# A nanobody against a BetI-type repressor domain

The starting design was a 123-residue nanobody that rested all three of its CDR loops on a largely helical target, a BetI-type transcriptional repressor C-terminal domain-containing protein from an Actinomycetota bacterium. Every structure and binding outcome here was computed, with nothing measured at the bench. Residues are numbered sequentially along each chain, not by an antibody scheme.

Target sequence: MRYLVEEDVAYQKVWLELQALAWSQPGLRERVARVHGEWRGVLLEAFERARVEHSIDIPVGVLVTLVTTFNEGVILNRASGISDGHAELLEWIERWLGDGDRGAQ

Starting nanobody: QVQLQESGGGLVQAGGSLRLSCAASGRTLILITMGWFRQAPGKEREFVTAISLPGGSTNYADSVKGRFTISRDNAKNTAYLQMNSLKPEDTAVYYCAGTILMGGLLEEDVQYWGQGTQVTVSS

Here is the predicted structure of the unmutated complex.
């Protein structure tokens, strides 16, 4: 039911458009940066708990940045109908995190 | 690997309530989007609801809006589905789903599925 998620896609498209406008509008840039910082703070807190619980030997800032950067790229590409390589990269990231954890025991 | 475990299913009379839980375990990145799909006998699996981390945004299928509420505990990487005013039409196996992707919960984006929990609503 792809149409059931259209509202989330529209929201993400507006967010990308605001970021683009912020490049040339200093007042908007500050607001965008504040929202981004708030979102990052939520993710840092959540990922730190998971990192500690599962003994992941990767800095939490790196994990959050990887996930958020990858997601913005996915959203941008999908706005143009491009999805090549996304599923494969997700699988690779999972294997990388799983393989690294086994060596810690 | 990551495991999703649903709980809270069961038999309930029409008009009743149930609360489903879905706990993610295993060594992985935190799930950015969690939610539920359901599958009734003889029907295709359908989206029910999802919740995404950065803004806490929620999305609901029209058939459950106003009756179901999704929430999550980010500390436990656990999602909850409060189902009120249940109808016989809500009878289905409910599958928890999760992904590190933002932007809703498309079935094709689901990285991890739970095994499903039966919800049966009798009249």
């Amino acid at each position: 039911m792809r149409y059931l998620v259209e509202e989330d896609v529209a929201y993400q498209k507006v967010w990308l458009e605001l970021q683009a406008l912020a490049w040339s509008q200093p007042g908007l840039r500050e607001r965008v940066a504040r929202v981004h910082g708030e979102w990052r703070g939520v993710l840092l807190e959540a990922f730190e708990r998971a990192r500690v619980e599962h003994s992941i030997d990767i800095p939490v800032g790196v994990l959050v940045t990887l996930v958020t950067t990858f997601n913005e790229g996915v959203i941008l590409n999908r706005a143009s109908g491009i999805s090549d390589g996304h599923a494969e990269l997700l699988e690779w990231i999972e294997r990388w995190l799983g393989d690294g954890d086994r060596g810690a025991q | 690997q990551v495991q999703l475990q649903e709980s809270g299913g069961g038999l309930v009379q029409a008009g009743g309530s149930l609360r489903l839980s879905c706990a993610a375990s295993g060594r992985t990145l935190i799930l950015i989007t969690m939610g539920w799909f359901r599958q009734a006998p003889g029907k295709e699996r359908e989206f029910v609801t999802a919740i995404s981390l950065p803004g806490g945004s929620t999305n609901y299928a029209d058939s459950v809006k106003g009756r179901f509420t999704i929430s999550r505990d980010n500390a436990k990487n656990t999602a909850y589905l409060q189902m009120n005013s249940l109808k016989p039409e809500d009878t289905a196996v409910y599958y928890c789903a999760g992904t590190i992707l933002m932007g809703g919960l498309l079935e094709e984006d689901v990285q991890y599925w739970g095994q499903g929990t039966q919800v049966t609503v009798s009249s």

In CDR1, the binder's L29, I30 and I32 gathered around target F47, while R27 reached target H54 and D101. CDR2 lay against target W39 and L43. CDR3 hydrogen-bonded through its backbone to target N71 and covered target F70 and L90. Farther along that loop, D109 paired with target R78, and Q111 and Y112 bonded to target E94.

## Trial 1

Looking at I30P, P54T and L101I together, the predicted binding verdict was favorable. The pose shifted, and the binder's P30 added target A50 to its contacts with A46 and F47. Binder position 54 moved from target W39 to V42, while I101 stayed on target F70 and L90. Proline may have stiffened CDR1 in a useful shape, though no substitution could be credited alone. All three entered the running best.

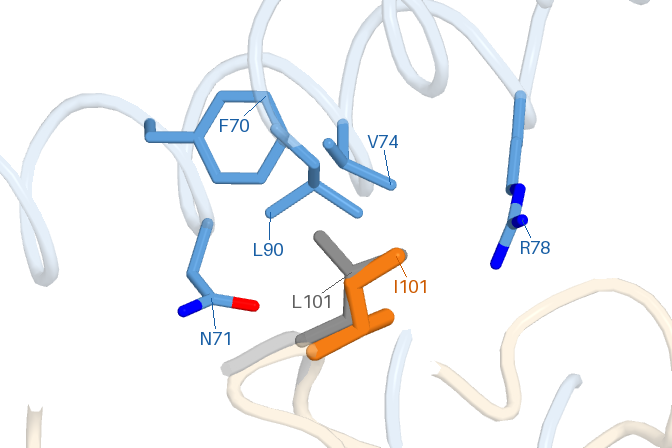
L101I near target F70 and L90, with the old side chain gray, the new one orange and target residues blue. Each close-up shows one of several predicted models, with close polar atoms joined by dashes; some don't hold up in repeat predictions, and the text doesn't count them.

## Trial 2

The combination of P30D, N59L and G103R in the binder was predicted to weaken binding sharply. No reliable pose emerged. Binder positions 59 and 103 had only grazed the target, but P30 had sat on target A46, F47 and A50, a nonpolar patch that would plausibly reject aspartate's charge.

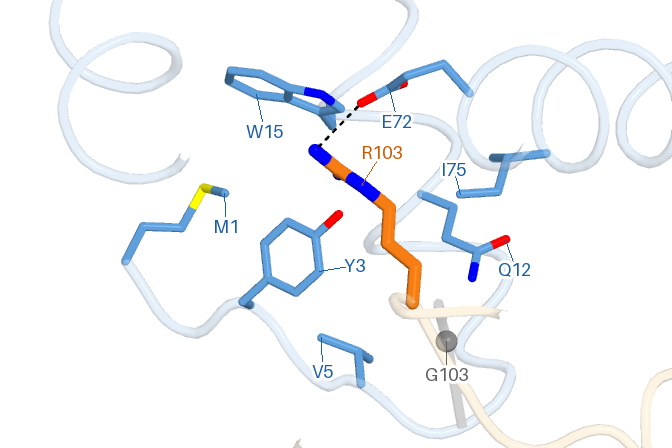
G103R near target Q12, W15 and E72.

## Trial 3

The Y112H variant was expected to bind on par with the running best. Like tyrosine, histidine lay against target E94 and hydrogen-bonded to it, so the smaller polar ring apparently did the same job. Tyrosine stayed.

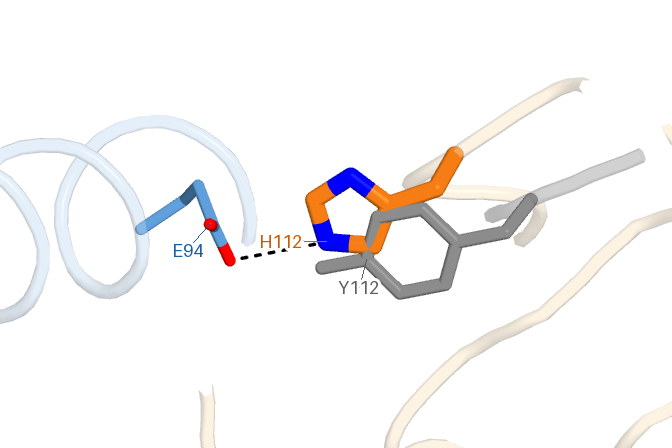
Y112H beside target E94.

## Trial 4

For R27D, the predicted verdict was unfavorable. The binder's arginine had formed a salt bridge with target D101. Aspartate hydrogen-bonded to target H54 but put a negative charge beside D101, probably turning attraction into repulsion.

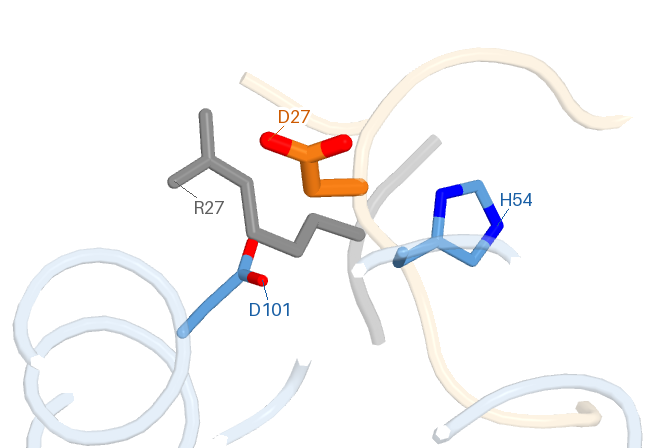
R27D with target H54 and D101.

## Trial 5

D109R, in the binder's CDR3, weakened predicted binding. The salt bridge to target R78 gave way to two neighboring positive charges, the pose shifted, and binder I101 lost target L90. Again, reversing a paired charge seemed to be the cost.

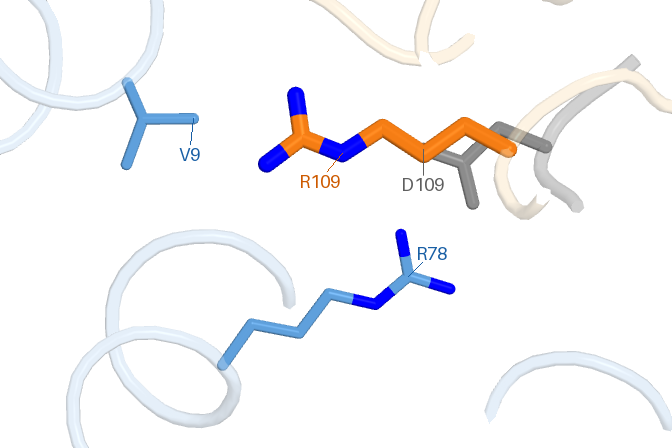
D109R with target V9 and R78.

## Trial 6

The variant with R27H and I100R was expected to bind far more weakly than the running best. The model could not place it with confidence. Histidine would probably give up the salt bridge to target D101, and arginine brought charge where isoleucine had touched target L90. Either could have been responsible.

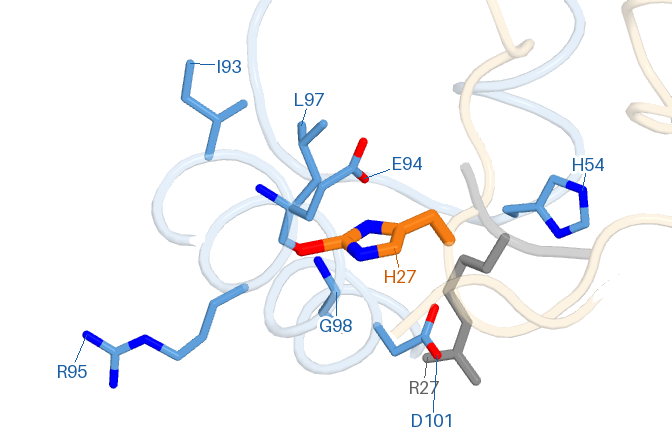
R27H near target H54, E94 and D101.

## Trial 7

Looking at Y112E, the predicted verdict was neutral. Glutamate kept no stable contact with the target, but the pose shifted and binder R27 formed a salt bridge with target E94. The tyrosine's hydrogen bond therefore looked replaceable, although the running best retained it.

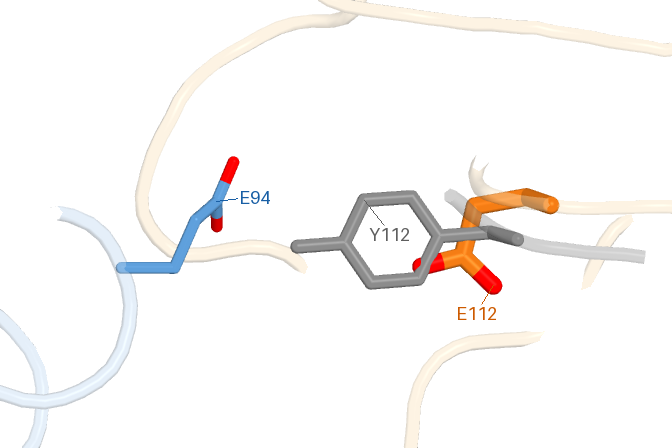
Y112E near target E94.

## Trial 8

Together, L53M, T54V and L106F left predicted binding about where it was. The binder's M53 added target V42, V54 moved onto target W39 and L43, and F106 settled against target V9 and R78. Meanwhile binder M102 lost target W39, perhaps offsetting the extra nonpolar contact. None of the three was kept.

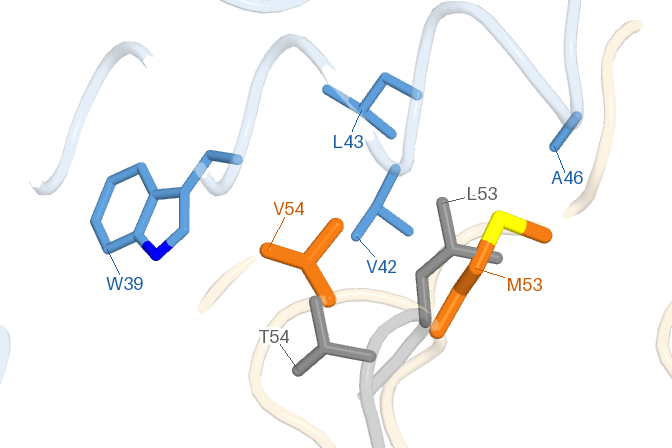
L53M and T54V with target W39, V42, L43 and A46.

## Trial 9

The variant carrying P30I, I101L and M102F was expected to bind more weakly than the running best. Restoring the binder's I30 and L101 gave up contact with target A50 and L90, respectively, and F102 traded target W39 for T68. This fitted a benefit from P30 or I101, but the phenylalanine could also have been at fault.

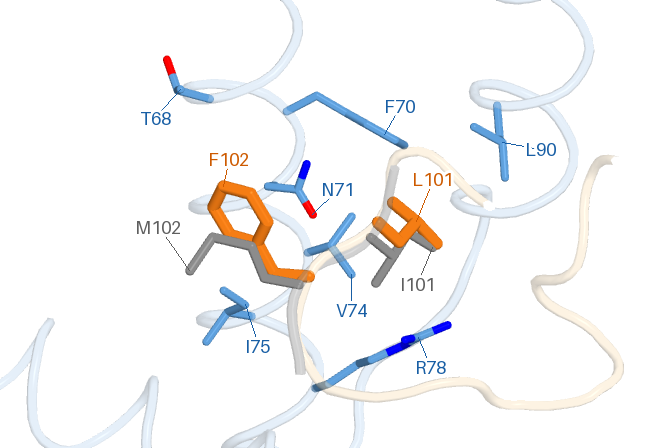
M102F and I101L near target T68, F70, N71 and L90.

## Trial 10

For P30M with G103H, the computed verdict was unfavorable. The binder's H103 reached target Q12, W15 and I75, but in a shifted pose M30 left target A46, F47 and A50 for E94. Binder L29 also lost target L63, and I101 lost target L90. The new contacts apparently did not repay those losses.

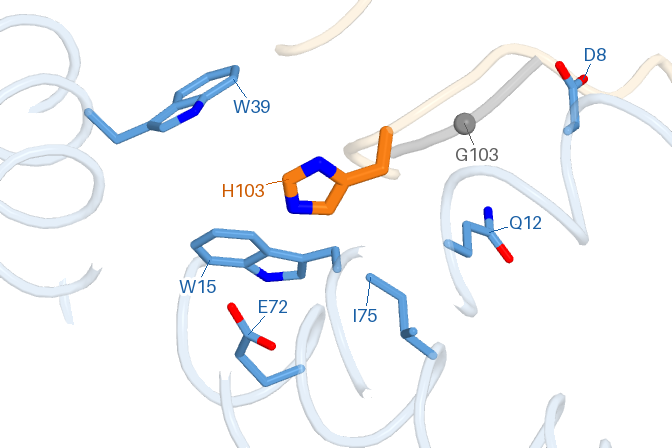
G103H near target Q12, W15 and I75.

## Trial 11

P30S and I100F in the binder were predicted to weaken binding severely. There was no trustworthy pose to inspect. Serine offered less nonpolar surface to target F47 and a looser backbone than proline, while phenylalanine added bulk near target L90, but their effects could not be separated.

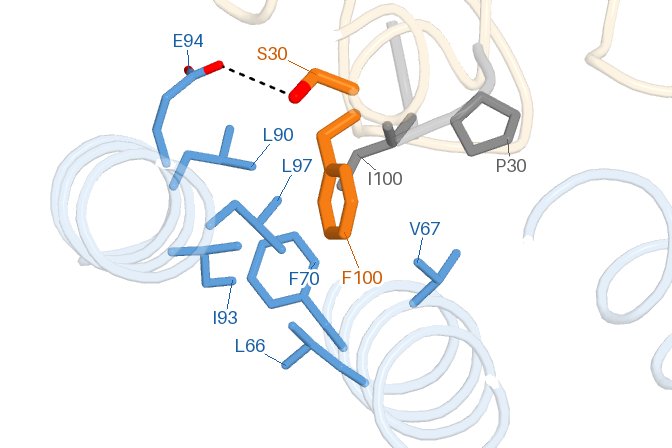
I100F and P30S, with target V67, F70 and L90 among the residues drawn.

## Trial 12

The T28L and I32S variant was expected to bind less well than the running best. The binder's L28 gained contact with target H54, I56 and L97, whereas S32 lost isoleucine's hold on target L43. As the pose shifted, binder L29 left target L63 and P30 left target A50. A small polar residue may have been too little to keep CDR1 seated.

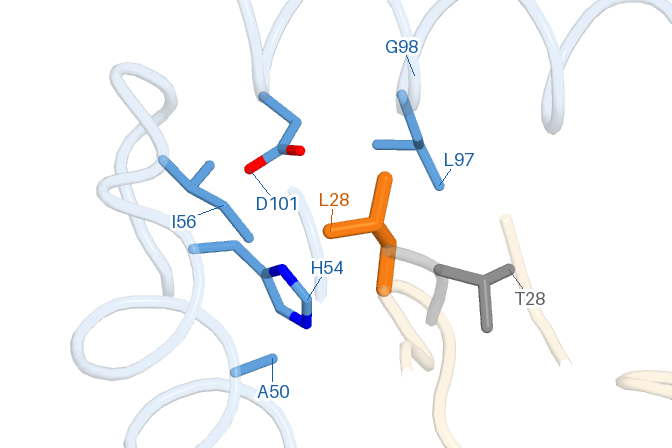
T28L near target H54, I56 and L97.

## Trial 13

Looking at T28N with L29Y, the predicted verdict was unfavorable. Binder position 28 remained on the fringe of the interface. Tyrosine kept leucine's contacts with target F47 and L97 but missed L63, suggesting that its flat ring fitted this hydrophobic site less well.

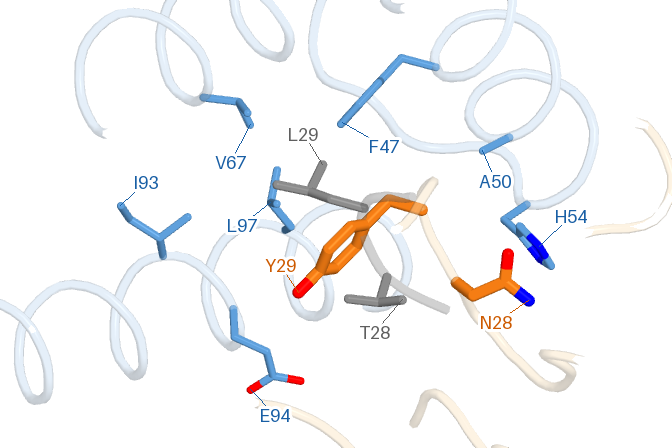
L29Y and T28N near target F47, H54 and L97.

## Trial 14

The pair L29M and P30T weakened computed binding. Methionine also missed target L63. Threonine hydrogen-bonded to the backbone of target A46 but lost A50. Close nonpolar fit seemed to matter more here than an added hydrogen bond.

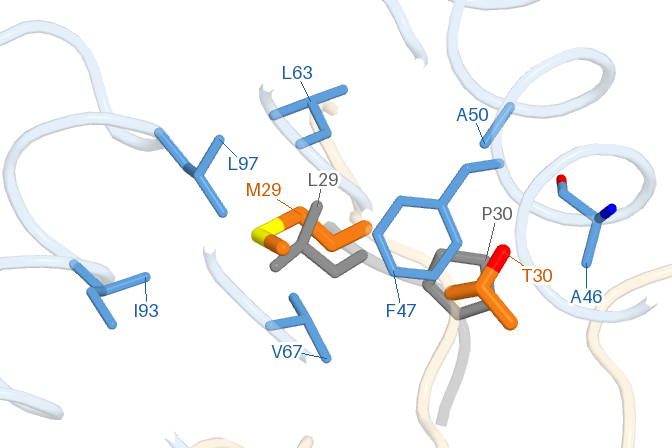
L29M and P30T with target A46, F47, A50 and L63.

## Trial 15

The I100L and I101F variant was expected to match the running best in binding. The binder's L100 kept the backbone bond to target N71, and F101 spread beyond target F70 and L90 to V74 and H86. The pose shifted, with gains and losses elsewhere. This surface apparently tolerated larger hydrophobic groups without rewarding them, and neither substitution was kept.

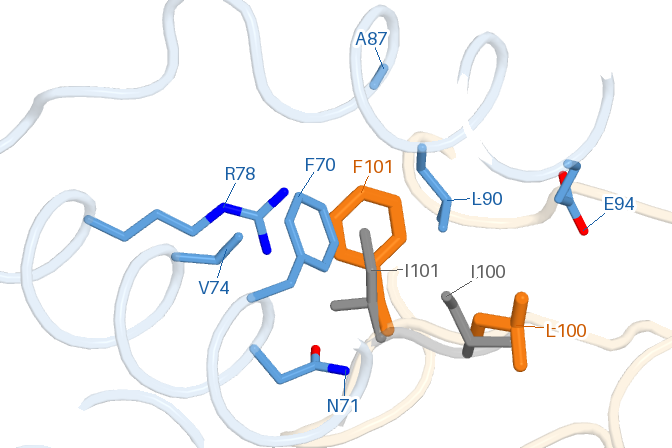
I101F and I100L near target F70, N71, V74 and L90.

## Trial 16

For L29P with Y112F, the predicted verdict was strongly unfavorable. Proline fell short of target L63, and phenylalanine could not hydrogen-bond to target E94. Since other changes at binder position 112 had been tolerated, L29P was the likelier cause, though the contacts alone hardly explained so large a drop.

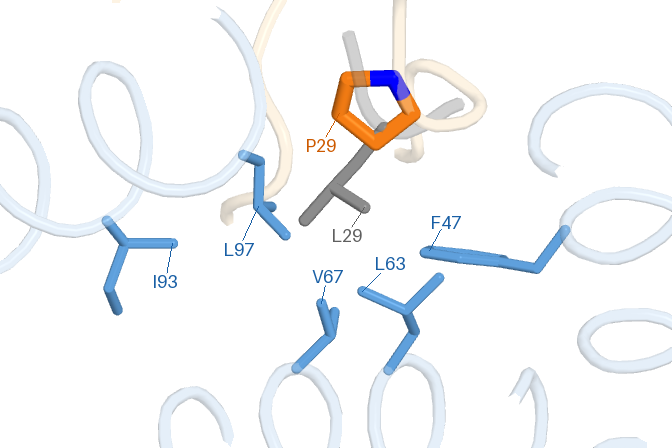
L29P near target F47, L63 and L97.

## Trial 17

G104P, in the binder's CDR3, strengthened predicted binding. Glycine had only brushed target D8, whereas proline's ring rested against it. Elsewhere, binder I32 regained target F47 and T54 hydrogen-bonded to target E6. Proline may have both filled space and steadied the loop. This single substitution joined the running best.

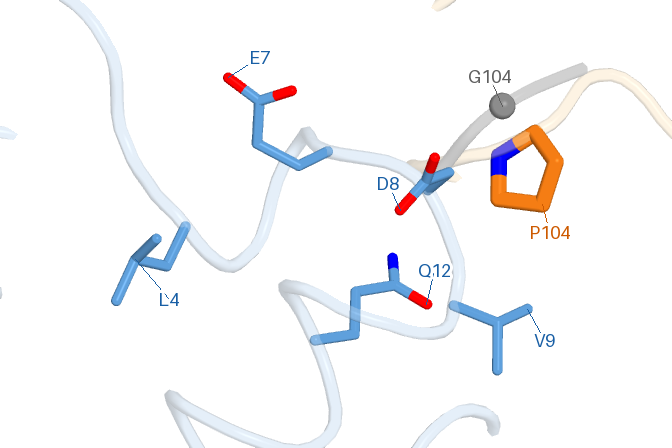
G104P near target E7, D8 and V9.

## Trial 18

The I100F and M102T variant was expected to bind more strongly than the running best. Both binder positions kept their backbone bonds to target N71. Threonine lost methionine's contact with target W39, but its hydroxyl could reach the backbone of target V5, where a new hydrogen bond appeared. F100 lost target L90, so its own contacts offered no explanation for the gain.

Both substitutions were carried forward. I100F had also been part of the steep loss in trial 11, which suggested that P30S was responsible there, or that phenylalanine needed its new neighbors.

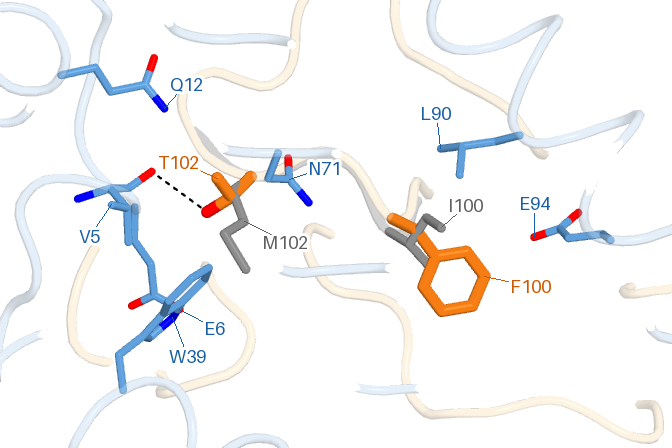
M102T and I100F near target V5, W39, N71 and L90.

## Trial 19

Looking at R27T with P30W, the predicted verdict was heavily unfavorable. No dependable pose was found. Threonine could not replace arginine's salt bridge to target D101 or, probably, its bonds to the backbone of target H54 and S55. Tryptophan may also have been too large for proline's place against target A46, F47 and A50.

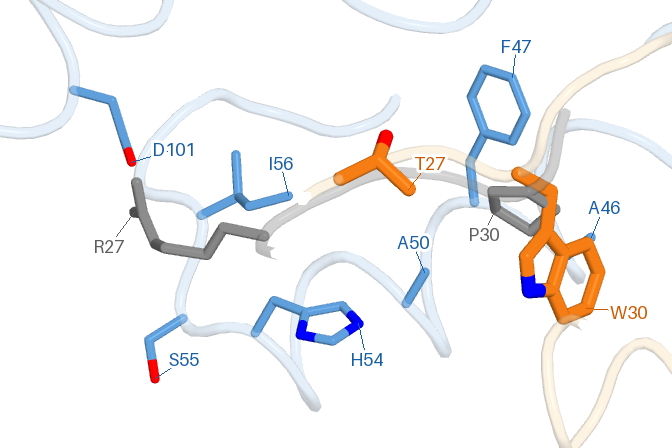
R27T and P30W laid onto the earlier design's pose, near target F47, A50, H54 and D101.

## The final design

The best design overall came from trial 18 and carried I30P, P54T, I100F, L101I, M102T and G104P. Its predicted binding was far better than that of the start, and its interface was modelled with confidence.

Final nanobody: QVQLQESGGGLVQAGGSLRLSCAASGRTLPLITMGWFRQAPGKEREFVTAISLTGGSTNYADSVKGRFTISRDNAKNTAYLQMNSLKPEDTAVYYCAGTFITGPLLEEDVQYWGQGTQVTVSS

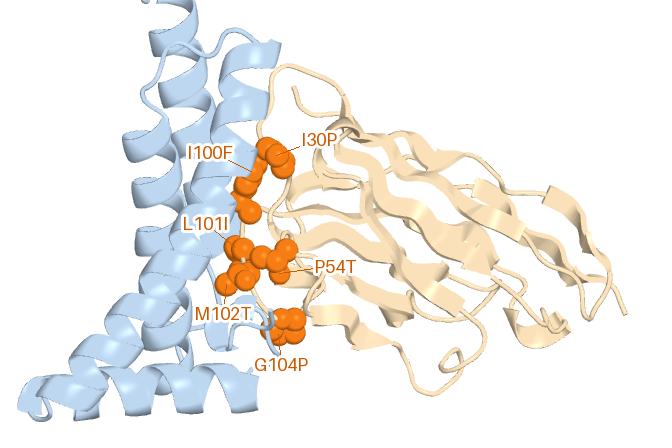
The final complex, with the target pale blue, the binder pale orange and side chains that differ from the start as orange spheres.

## What this target wants

The predictions favored a close hydrophobic fit around target F47, with the binder's L29 reaching target L63, P30 lying against target A46 and A50, and I32 covering target L43 and V67. Every variant that replaced one of these three fared worse, though always with other substitutions present.

In CDR3, they favored backbone bonds from binder positions 100 and 102 to target N71, with a hydrophobic residue at 101 over target F70 and L90. Proline at binder 104, against target D8, was the one improvement shown in isolation. Threonines at binder 54 and 102 arrived alongside other substitutions and ended up bonding to target E6 and V5, respectively.

The favored charges were a positive binder residue at 27, facing target D101, and a negative one at 109, facing target R78. Binder position 112 was forgiving, and extra bulk at 53 and 106 brought no evident gain. Above all, the predictions argued against reversing those charges or disturbing the fit of CDR1.